# Reading a nanobody interface on a WGR domain protein

How can one binder suit a surface that is acidic in one place, basic in another and greasy in between? That is the problem at this site on the WGR domain-containing protein from Anaerostipes hadrus, where a helix bearing both carboxylates and hydrophobic side chains lies beside a lysine-rich tail.

Target sequence: MLIMLKEEDRVINTQCISEIFIRYDNKKCEYDLICTLNQAVSGCNQKVLGRFESQEDAAAILENIVNQYGRGQRIYKMGKK

Starting nanobody (VHH): QVQLVESGGGLVQAGGSLRLSCAASGSIDNVLMYGWYRQAPGKERELVAAIFVDNDFTYYADSVKGRFTISRDNAKNTVYLQMNSLKPEDTAVYYCAALDQDDFESYWGQGTQVTVSS

The two are predicted to dock like this:
Amino acid sequence: MLIMLKEEDRVINTQCISEIFIRYDNKKCEYDLICTLNQAVSGCNQKVLGRFESQEDAAAILENIVNQYGRGQRIYKMGKK
Amino acid sequence: QVQLVESGGGLVQAGGSLRLSCAASGSIDNVLMYGWYRQAPGKERELVAAIFVDNDFTYYADSVKGRFTISRDNAKNTVYLQMNSLKPEDTAVYYCAALDQDDFESYWGQGTQVTVSS
Repeated sequence: MLIMLKEEDRVINTQCISEIFIRYDNKKCEYDLICTLNQAVSGCNQKVLGRFESQEDAAAILENIVNQYGRGQRIYKMGKK
Repeated sequence: QVQLVESGGGLVQAGGSLRLSCAASGSIDNVLMYGWYRQAPGKERELVAAIFVDNDFTYYADSVKGRFTISRDNAKNTVYLQMNSLKPEDTAVYYCAALDQDDFESYWGQGTQVTVSS
């Protein structure tokens, strides 16, 4: 499945993702939905998929990603555009 | 941008039922998800149930699974929370919120009080 990151003009292939998880960012006081890439890009193997006010919002989004993957969706858009 | 008006809160005995309604208006084309949240005195606000606009996928907190049902009527731009088998621990102010697709910012209703007596 391809995950589209609209604001970055970027697409991530889920076959290149080892995990997706939620992490609290103490600097911004927000919950980040993060993917770990199988290979580092520019010295970083983590990419933020989205930033949320609450952990439960991020968890709901993560469950929707899993649901669409399980339904055989080919493209998931992190933004509506 | 998005305006939300909640209704249907009140006082109910344990084991009873309530149906909350949330009427959405304004710039609703950019809504990713509608959620029902609750906040009890001295506790943090928690997501109770959510419904995704594009595919009607639903999310529930473990504490309400099997008792609460989120749904929406697209013709009325209205989101519902059917609350069954209510418990005293369900007592809270319930908020409707709309999560924006582009920046994941939330727009909040004013809240409606739900009180469950034993």

The structures and binding effects described here, however believable, are computed and have not been measured. Residues are numbered sequentially along each chain, not by an antibody scheme.

At the start, the nanobody's CDR2 lies against the helix, with its Phe52, Phe57 and Tyr59 covering the stretch from target Ala60 to Asn67. CDR3 reaches the neighbouring strand and the tail. Each step modifies the current lead, the best design up to that point, and is compared with it.

## Step 1: S106N

Can S106N be regarded as beneficial for engaging the target? Yes, it is predicted to help, and the variant becomes the current lead.

In CDR3, Ser106 only grazes target Glu53 and Asp57, whereas Asn106 forms a hydrogen bond with Asp57. The amide reaches a little farther than the hydroxyl, which probably places a donor within range of the carboxylate.

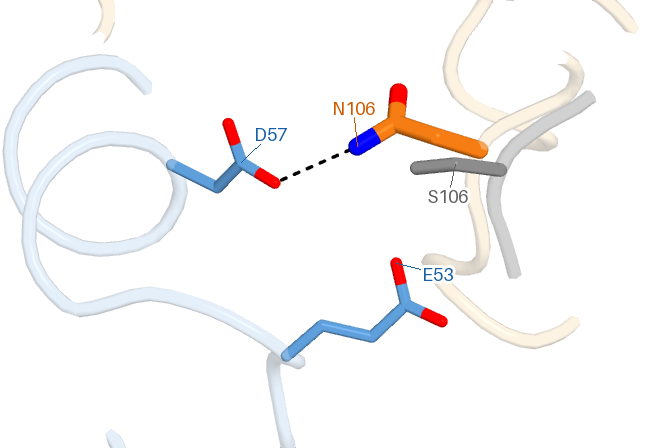
S106N beside target Glu53 and Asp57, with the old side chain in gray, the new one in orange and target residues in blue. These views use one predicted model apiece and draw its polar contacts as dashes; the description keeps to bonds found in a majority of the models.

## Step 2: N106Q

Does N106Q improve or worsen predicted binding? It worsens it, so Asn106 stays.

Gln106 keeps the hydrogen bond to target Asp57, and binder Asp102 even gains a backbone hydrogen bond with target Lys80. These contacts do not explain the decline, though a longer, more flexible side chain may cost more to hold in place.

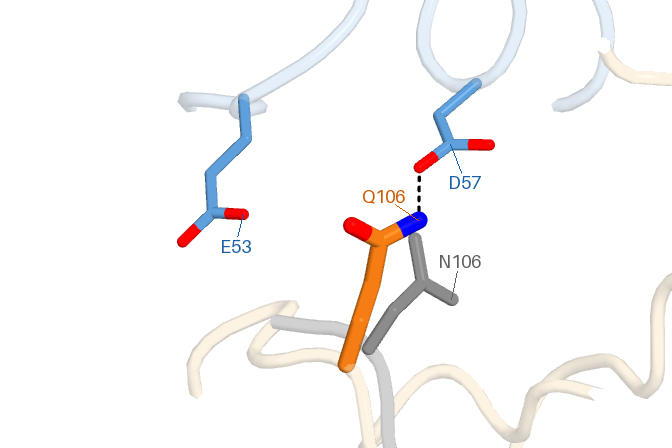
N106Q with target Glu53 and Asp57.

## Step 3: Q101G

Where does the Q101G variant stand against the current lead? It is ahead in predicted binding, and the substitution is carried forward.

Gln101 in CDR3 merely brushes target Gly79, Lys80 and Lys81. Gly101 is just as lightly engaged, near target Lys6, Gly79 and Lys80, but binder Leu99 now packs against target Phe52. Removing an underused side chain may let the loop settle more closely.

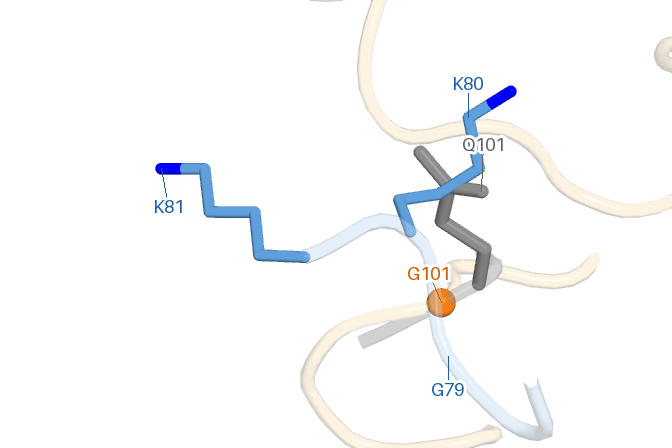
Q101G near target Gly79, Lys80 and Lys81.

## Step 4: F52L

Does F52L undermine what the current lead does well? Yes, modelled binding is weaker, and phenylalanine is retained.

The binder's Phe52, in CDR2, covers target Ala60, Ile61 and Asn64, while leucine reaches only Asn64. Binder Met33 picks up packing on target Asp57 and Ala60, and binder Tyr37 bonds to target Ser54, but these apparently cannot replace a broad ring on the helix.

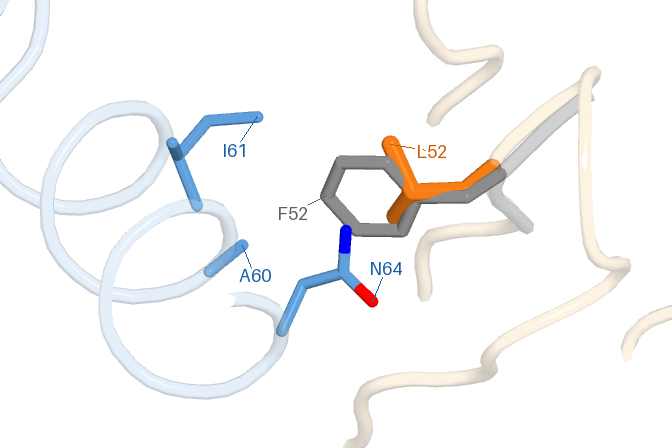
F52L against target Ala60, Ile61 and Asn64.

## Step 5: N106R

Is N106R expected to benefit the interaction? No, it is predicted to be detrimental and is set aside.

In place of asparagine's hydrogen bond to target Asp57, Arg106 forms salt bridges with Asp57 and Glu53 and packs on the latter. That looks attractive, so the contacts alone do not account for the result. As with glutamine, length and flexibility may be a burden, and exposed salt bridges often repay little of the cost of shedding water.

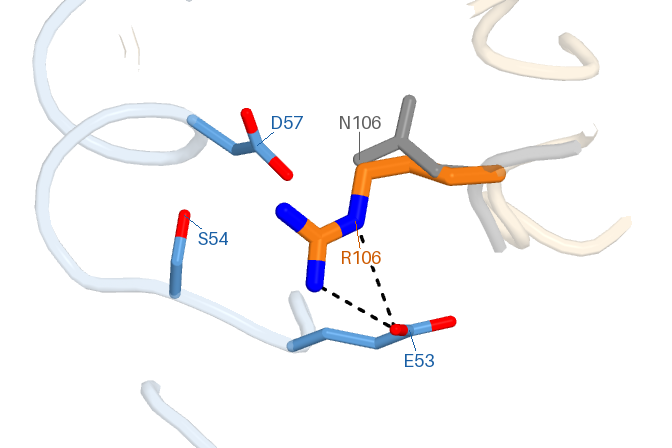
N106R with target Glu53, Ser54 and Asp57.

## Step 6: N55Y+D102Y

Can you tell whether N55Y+D102Y improves or worsens binding to the target? It improves it, according to the prediction, and both substitutions join the current lead.

In CDR2, Asn55 hydrogen-bonds to target Asn64 and rests on Gln68. Tyr55 gives up that bond but spreads across target Asn64, Gln68 and Tyr76, and bonds to the backbone of Lys77. In CDR3, Tyr102 keeps the backbone hydrogen bond that Asp102 makes to target Lys6.

Elsewhere, the backbones of binder Val31 and Gly101 gain hydrogen bonds with target Lys80, and binder Asp56 pairs with target Arg71. A tyrosine offers both a packing face and a polar tip, which seems to suit position 55, but neither substitution can be credited separately.

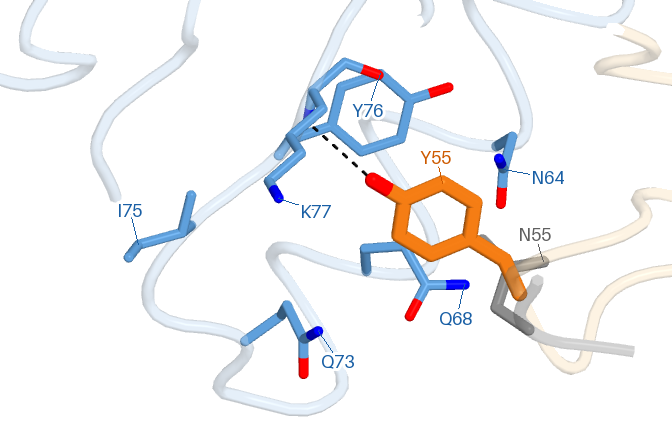
N55Y among target Asn64, Gln68, Gln73, Ile75, Tyr76 and Lys77.

## Step 7: N30S

How does the N30S variant compare with the current lead? The two are level in computed binding, so the lead is unchanged.

Asn30 in CDR1 skims target Lys80 and Lys81, and serine skims only Lys80. A side chain this peripheral probably has little to lose.

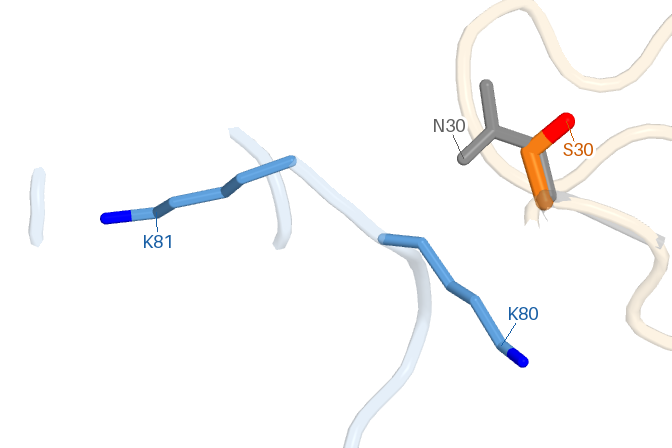
N30S near target Lys80 and Lys81.

## Step 8: D56N

Does D56N erode the current lead's predicted binding? No, it keeps pace, though it is not adopted.

Asp56 in CDR2 forms a salt bridge with target Arg71. Uncharged Asn56 has only glancing contact with target Asn67, Gln68 and Arg71. The ion pair therefore seems to contribute little overall, perhaps because water serves both partners almost as well.

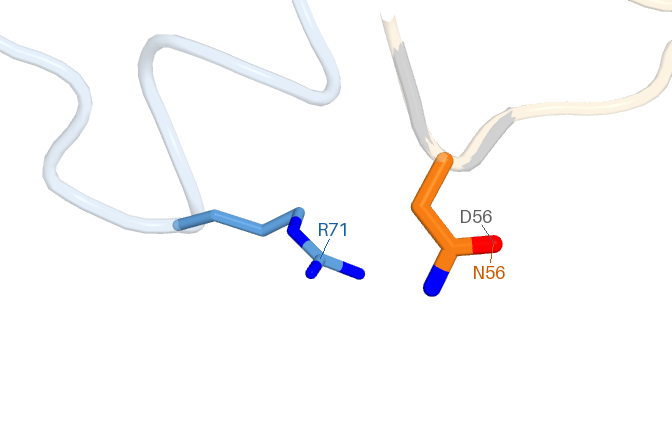
D56N beside target Arg71.

## Step 9: D29W

Can D29W be counted as beneficial? No, its predicted effect is inconsequential, and Asp29 remains.

Asp29 in CDR1 hardly reaches target Lys80. Trp29 bonds to that lysine through its backbone, and binder Tyr102 gains packing on target Lys81. The indole itself finds nothing to pack against, which may be why the added bulk brings no advantage.

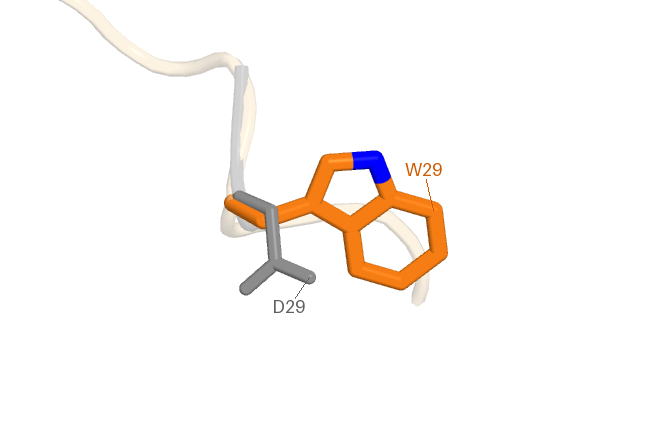
D29W, with no target residue close enough to be drawn.

## Step 10: Y102F

Does Y102F strengthen or weaken binding? Neither; it looks neutral in the model, and Tyr102 is kept.

Both residues hydrogen-bond to target Lys6 through the backbone, as the original aspartate does. That bond needs no particular side chain, and the tyrosine hydroxyl appears dispensable.

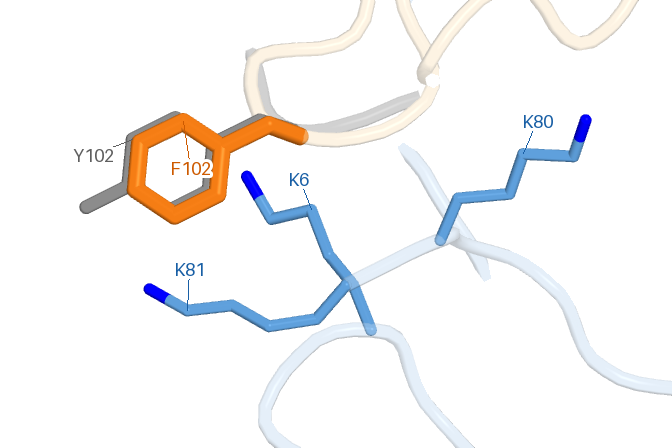
Y102F with target Lys6, Lys80 and Lys81.

## Step 11: G101A

Where does G101A place relative to the current lead? It is predicted to be level, so glycine stays.

Ala101 preserves the backbone-to-backbone hydrogen bond with target Lys80 and adds packing there, while binder Tyr102 settles on target Lys80 and Lys81. In exchange, binder Val31 loses its bond to Lys80, and binder Leu32 comes away from target Gly79 and Lys80. A methyl group seems to fit, with gains in CDR3 offsetting losses in CDR1.

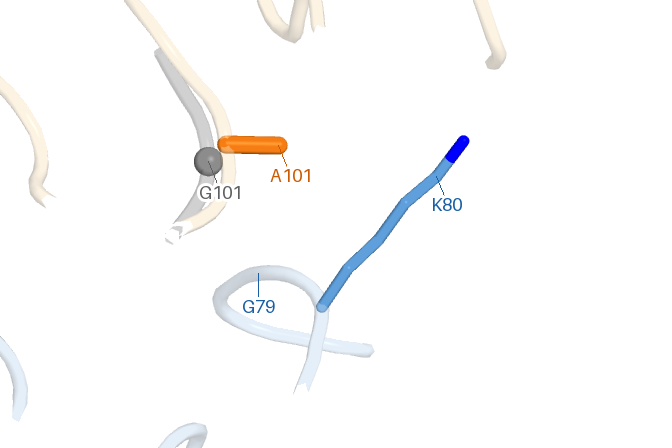
G101A against target Gly79 and Lys80.

## Step 12: D54T

Does D54T compromise the current lead? No, expected binding is about the same, and the lead carries on unaltered.

Asp54 in CDR2 makes a salt bridge with target Lys80, which threonine scarcely contacts. As at binder position 56, an ion pair can apparently be surrendered at little cost.

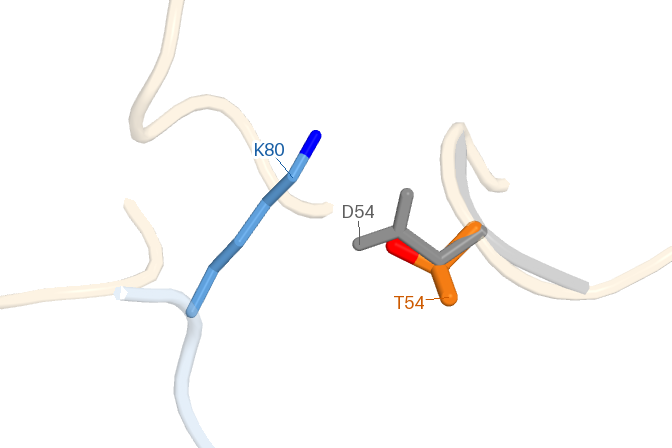
D54T beside target Lys80.

## Step 13: L99D

Can L99D be considered helpful? No, it is predicted to be severely detrimental and is rejected.

Leu99 in CDR3 packs on target Phe52 and Ile61. Aspartate loses this packing and brings a negative charge close to target Asp57. Binder Gly101 also loses its bond with target Lys80, and binder Phe104 leaves target Met78 and Gly79. A carboxylate on a hydrophobic patch, next to another carboxylate, probably unseats much of the loop.

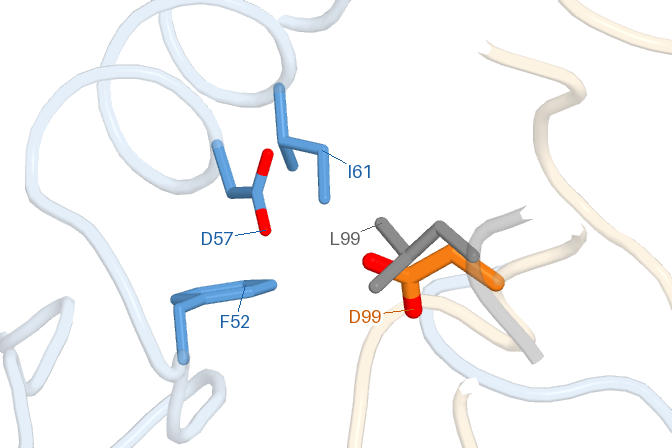
L99D with target Phe52, Asp57 and Ile61.

## Step 14: F104V

Is binding improved or worsened by F104V? Neither; the prediction is about even, and Phe104 is retained.

Phe104 in CDR3 lies across target Lys6, Gly50, Phe52, Met78 and Gly79. Valine instead packs on target Glu30, Arg51 and Phe52, and pairs its backbone with that of Glu53.

The surroundings rearrange too. Binder Arg45 gains a salt bridge with target Glu53, binder Glu105 no longer crowds that same acid, and binder Tyr37 packs on target Asp57. Binder Gly101 swaps its hydrogen bond from target Lys80 to Lys6. The new arrangement seems to compensate for the ring, so the tie need not mean that phenylalanine is idle.

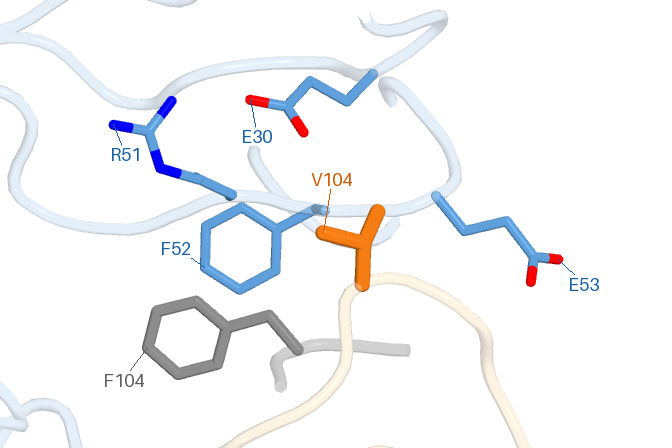
F104V with target Glu30, Arg51, Phe52 and Glu53, the old binder being laid onto the new pose.

## Step 15: F52T

Where does the F52T variant stand in predicted binding? It falls behind the current lead and is dropped.

Threonine abandons target Ala60 and Ile61 and only just reaches Asn64. Binder Met33 and Tyr37 make the same new contacts as with leucine. Meanwhile binder Tyr55 loses packing on target Asn64, binder Asp56 parts from target Arg71, and binder Val31 loses its bond to target Lys80. The phenyl ring may thus help position its neighbours as well as cover the helix.

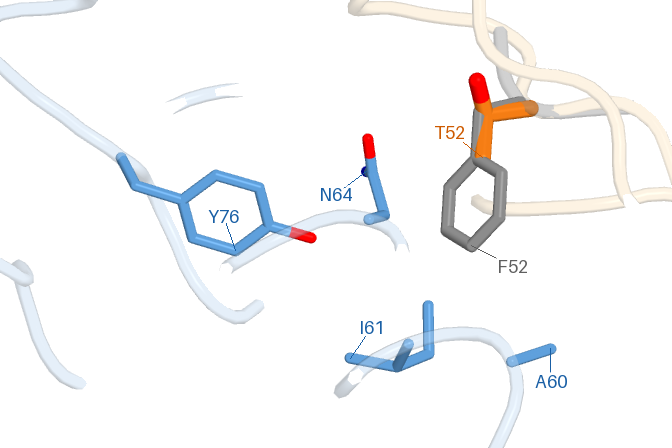
F52T near target Ala60, Ile61, Asn64 and Tyr76.

## Step 16: F52P

Does F52P detract from the current lead? Yes, it is predicted to weaken binding, so the lead stands.

Of the helix residues under the binder's phenylalanine, proline keeps only target Asn64. Binder Met33 packs on target Asp57, Ala60 and Ile61, yet the deficit remains. Proline also constrains the backbone, but lost aromatic coverage is the likely cause that it shares with leucine and threonine.

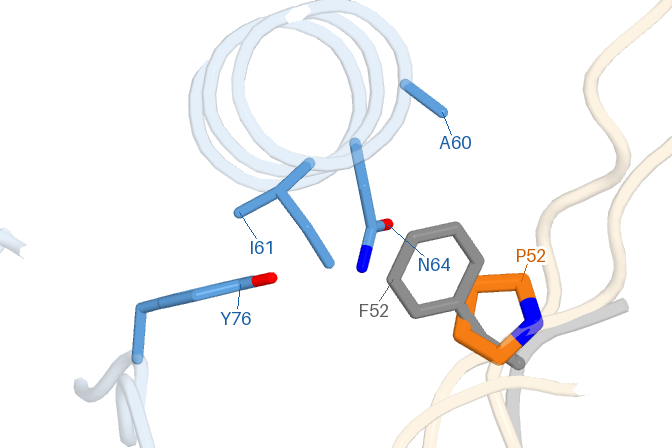
F52P near target Ala60, Ile61, Asn64 and Tyr76.

## Step 17: Y55E+G101S

Can Y55E+G101S be regarded as beneficial? No, the pair is detrimental in the model, and neither substitution is kept.

Glu55 packs on target Asn64 and Gln68 and hydrogen-bonds to Asn64, but lacks tyrosine's contacts with target Tyr76 and the Lys77 backbone. Ser101 packs on target Gly79 and Lys80 without glycine's backbone hydrogen bond. Binder Asp56 also loses its salt bridge to target Arg71, and binder Phe104 its packing on target Gly79. Either substitution, or both, could be responsible.

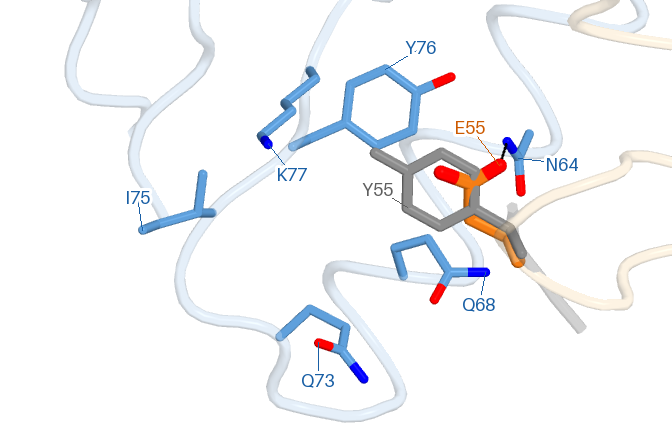
Y55E among target Asn64, Gln68, Gln73, Ile75, Tyr76 and Lys77.

## Step 18: F52K

Does F52K help or hurt predicted binding? It hurts it greatly, and phenylalanine stays.

The ring's packing on target Ala60, Ile61 and Asn64 has no counterpart to examine, because the lysine variant cannot be placed reliably on the target. Plausibly, a charge on this largely nonpolar patch adds a penalty beyond losing the ring.

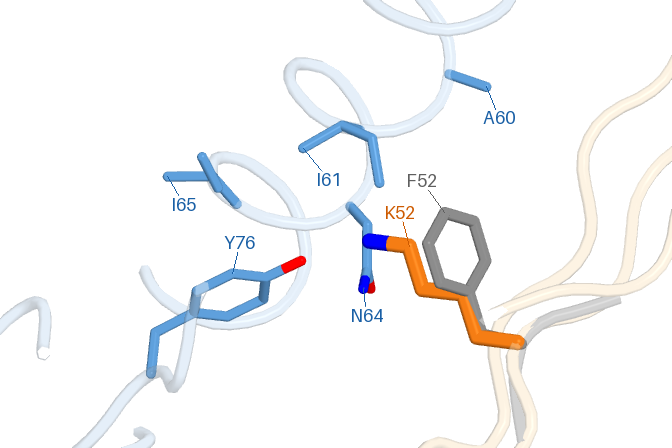
F52K with target Ala60, Ile61, Asn64, Ile65 and Tyr76, the variant being laid onto the earlier design's pose.

## Step 19: N30A

How does N30A fare against the current lead? It is level in expected binding and is not taken up.

Like serine, alanine trades asparagine's faint contact with target Lys80 and Lys81 for faint contact with Lys80 alone. Binder Tyr102 gains packing on both lysines, while binder Val31 loses its bond to Lys80. Position 30 again appears tolerant.

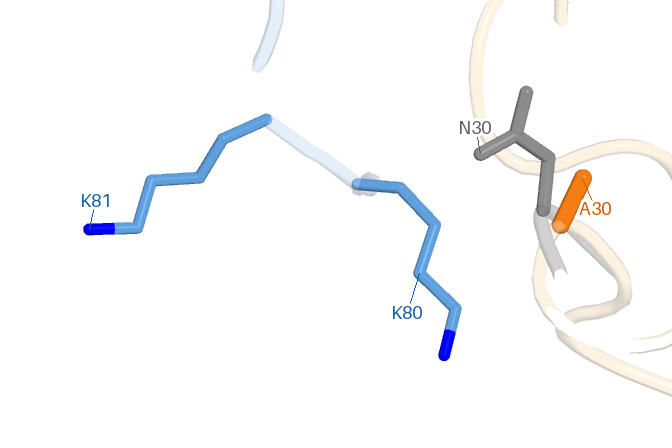
N30A near target Lys80 and Lys81.

## The resulting design

The best design overall is the one from step 6, carrying N55Y+Q101G+D102Y+S106N. It is predicted to bind far better than the starting nanobody, and its interface is modelled with confidence.

Final sequence: QVQLVESGGGLVQAGGSLRLSCAASGSIDNVLMYGWYRQAPGKERELVAAIFVDYDFTYYADSVKGRFTISRDNAKNTVYLQMNSLKPEDTAVYYCAALDGYDFENYWGQGTQVTVSS

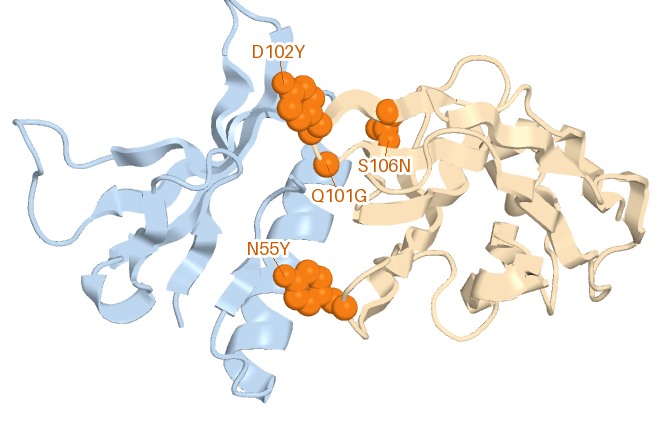
The whole final complex, with the target in pale blue, the binder in pale orange and the side chains that differ from the start as orange spheres.

## What this target wants from a binder

The predictions favor a hydrophobic centre: an aromatic ring at binder position 52 over target Ala60, Ile61 and Asn64, and a nonpolar residue such as leucine at position 99 against target Phe52 and Ile61. Binder Phe57 and Tyr59 extend the cover along the helix, although neither is tested here.

Around that centre, they favor a short amide at binder position 106 for target Asp57, and glycine or alanine at 101, where the backbone meets target Lys80. Tyrosine at 55 fits well against target Gln68 and Tyr76, but the evidence comes only from paired substitutions. Position 104 accepts phenylalanine or, with rearrangement, valine. Binder positions 29, 30, 54, 56 and 102 tolerate the single changes tried, including the removal of salt bridges.

Above all, the predictions argue against charge at binder positions 52 and 99. They also disfavor smaller side chains at 52 and long, flexible ones at 106, even where these offer extra polar contacts.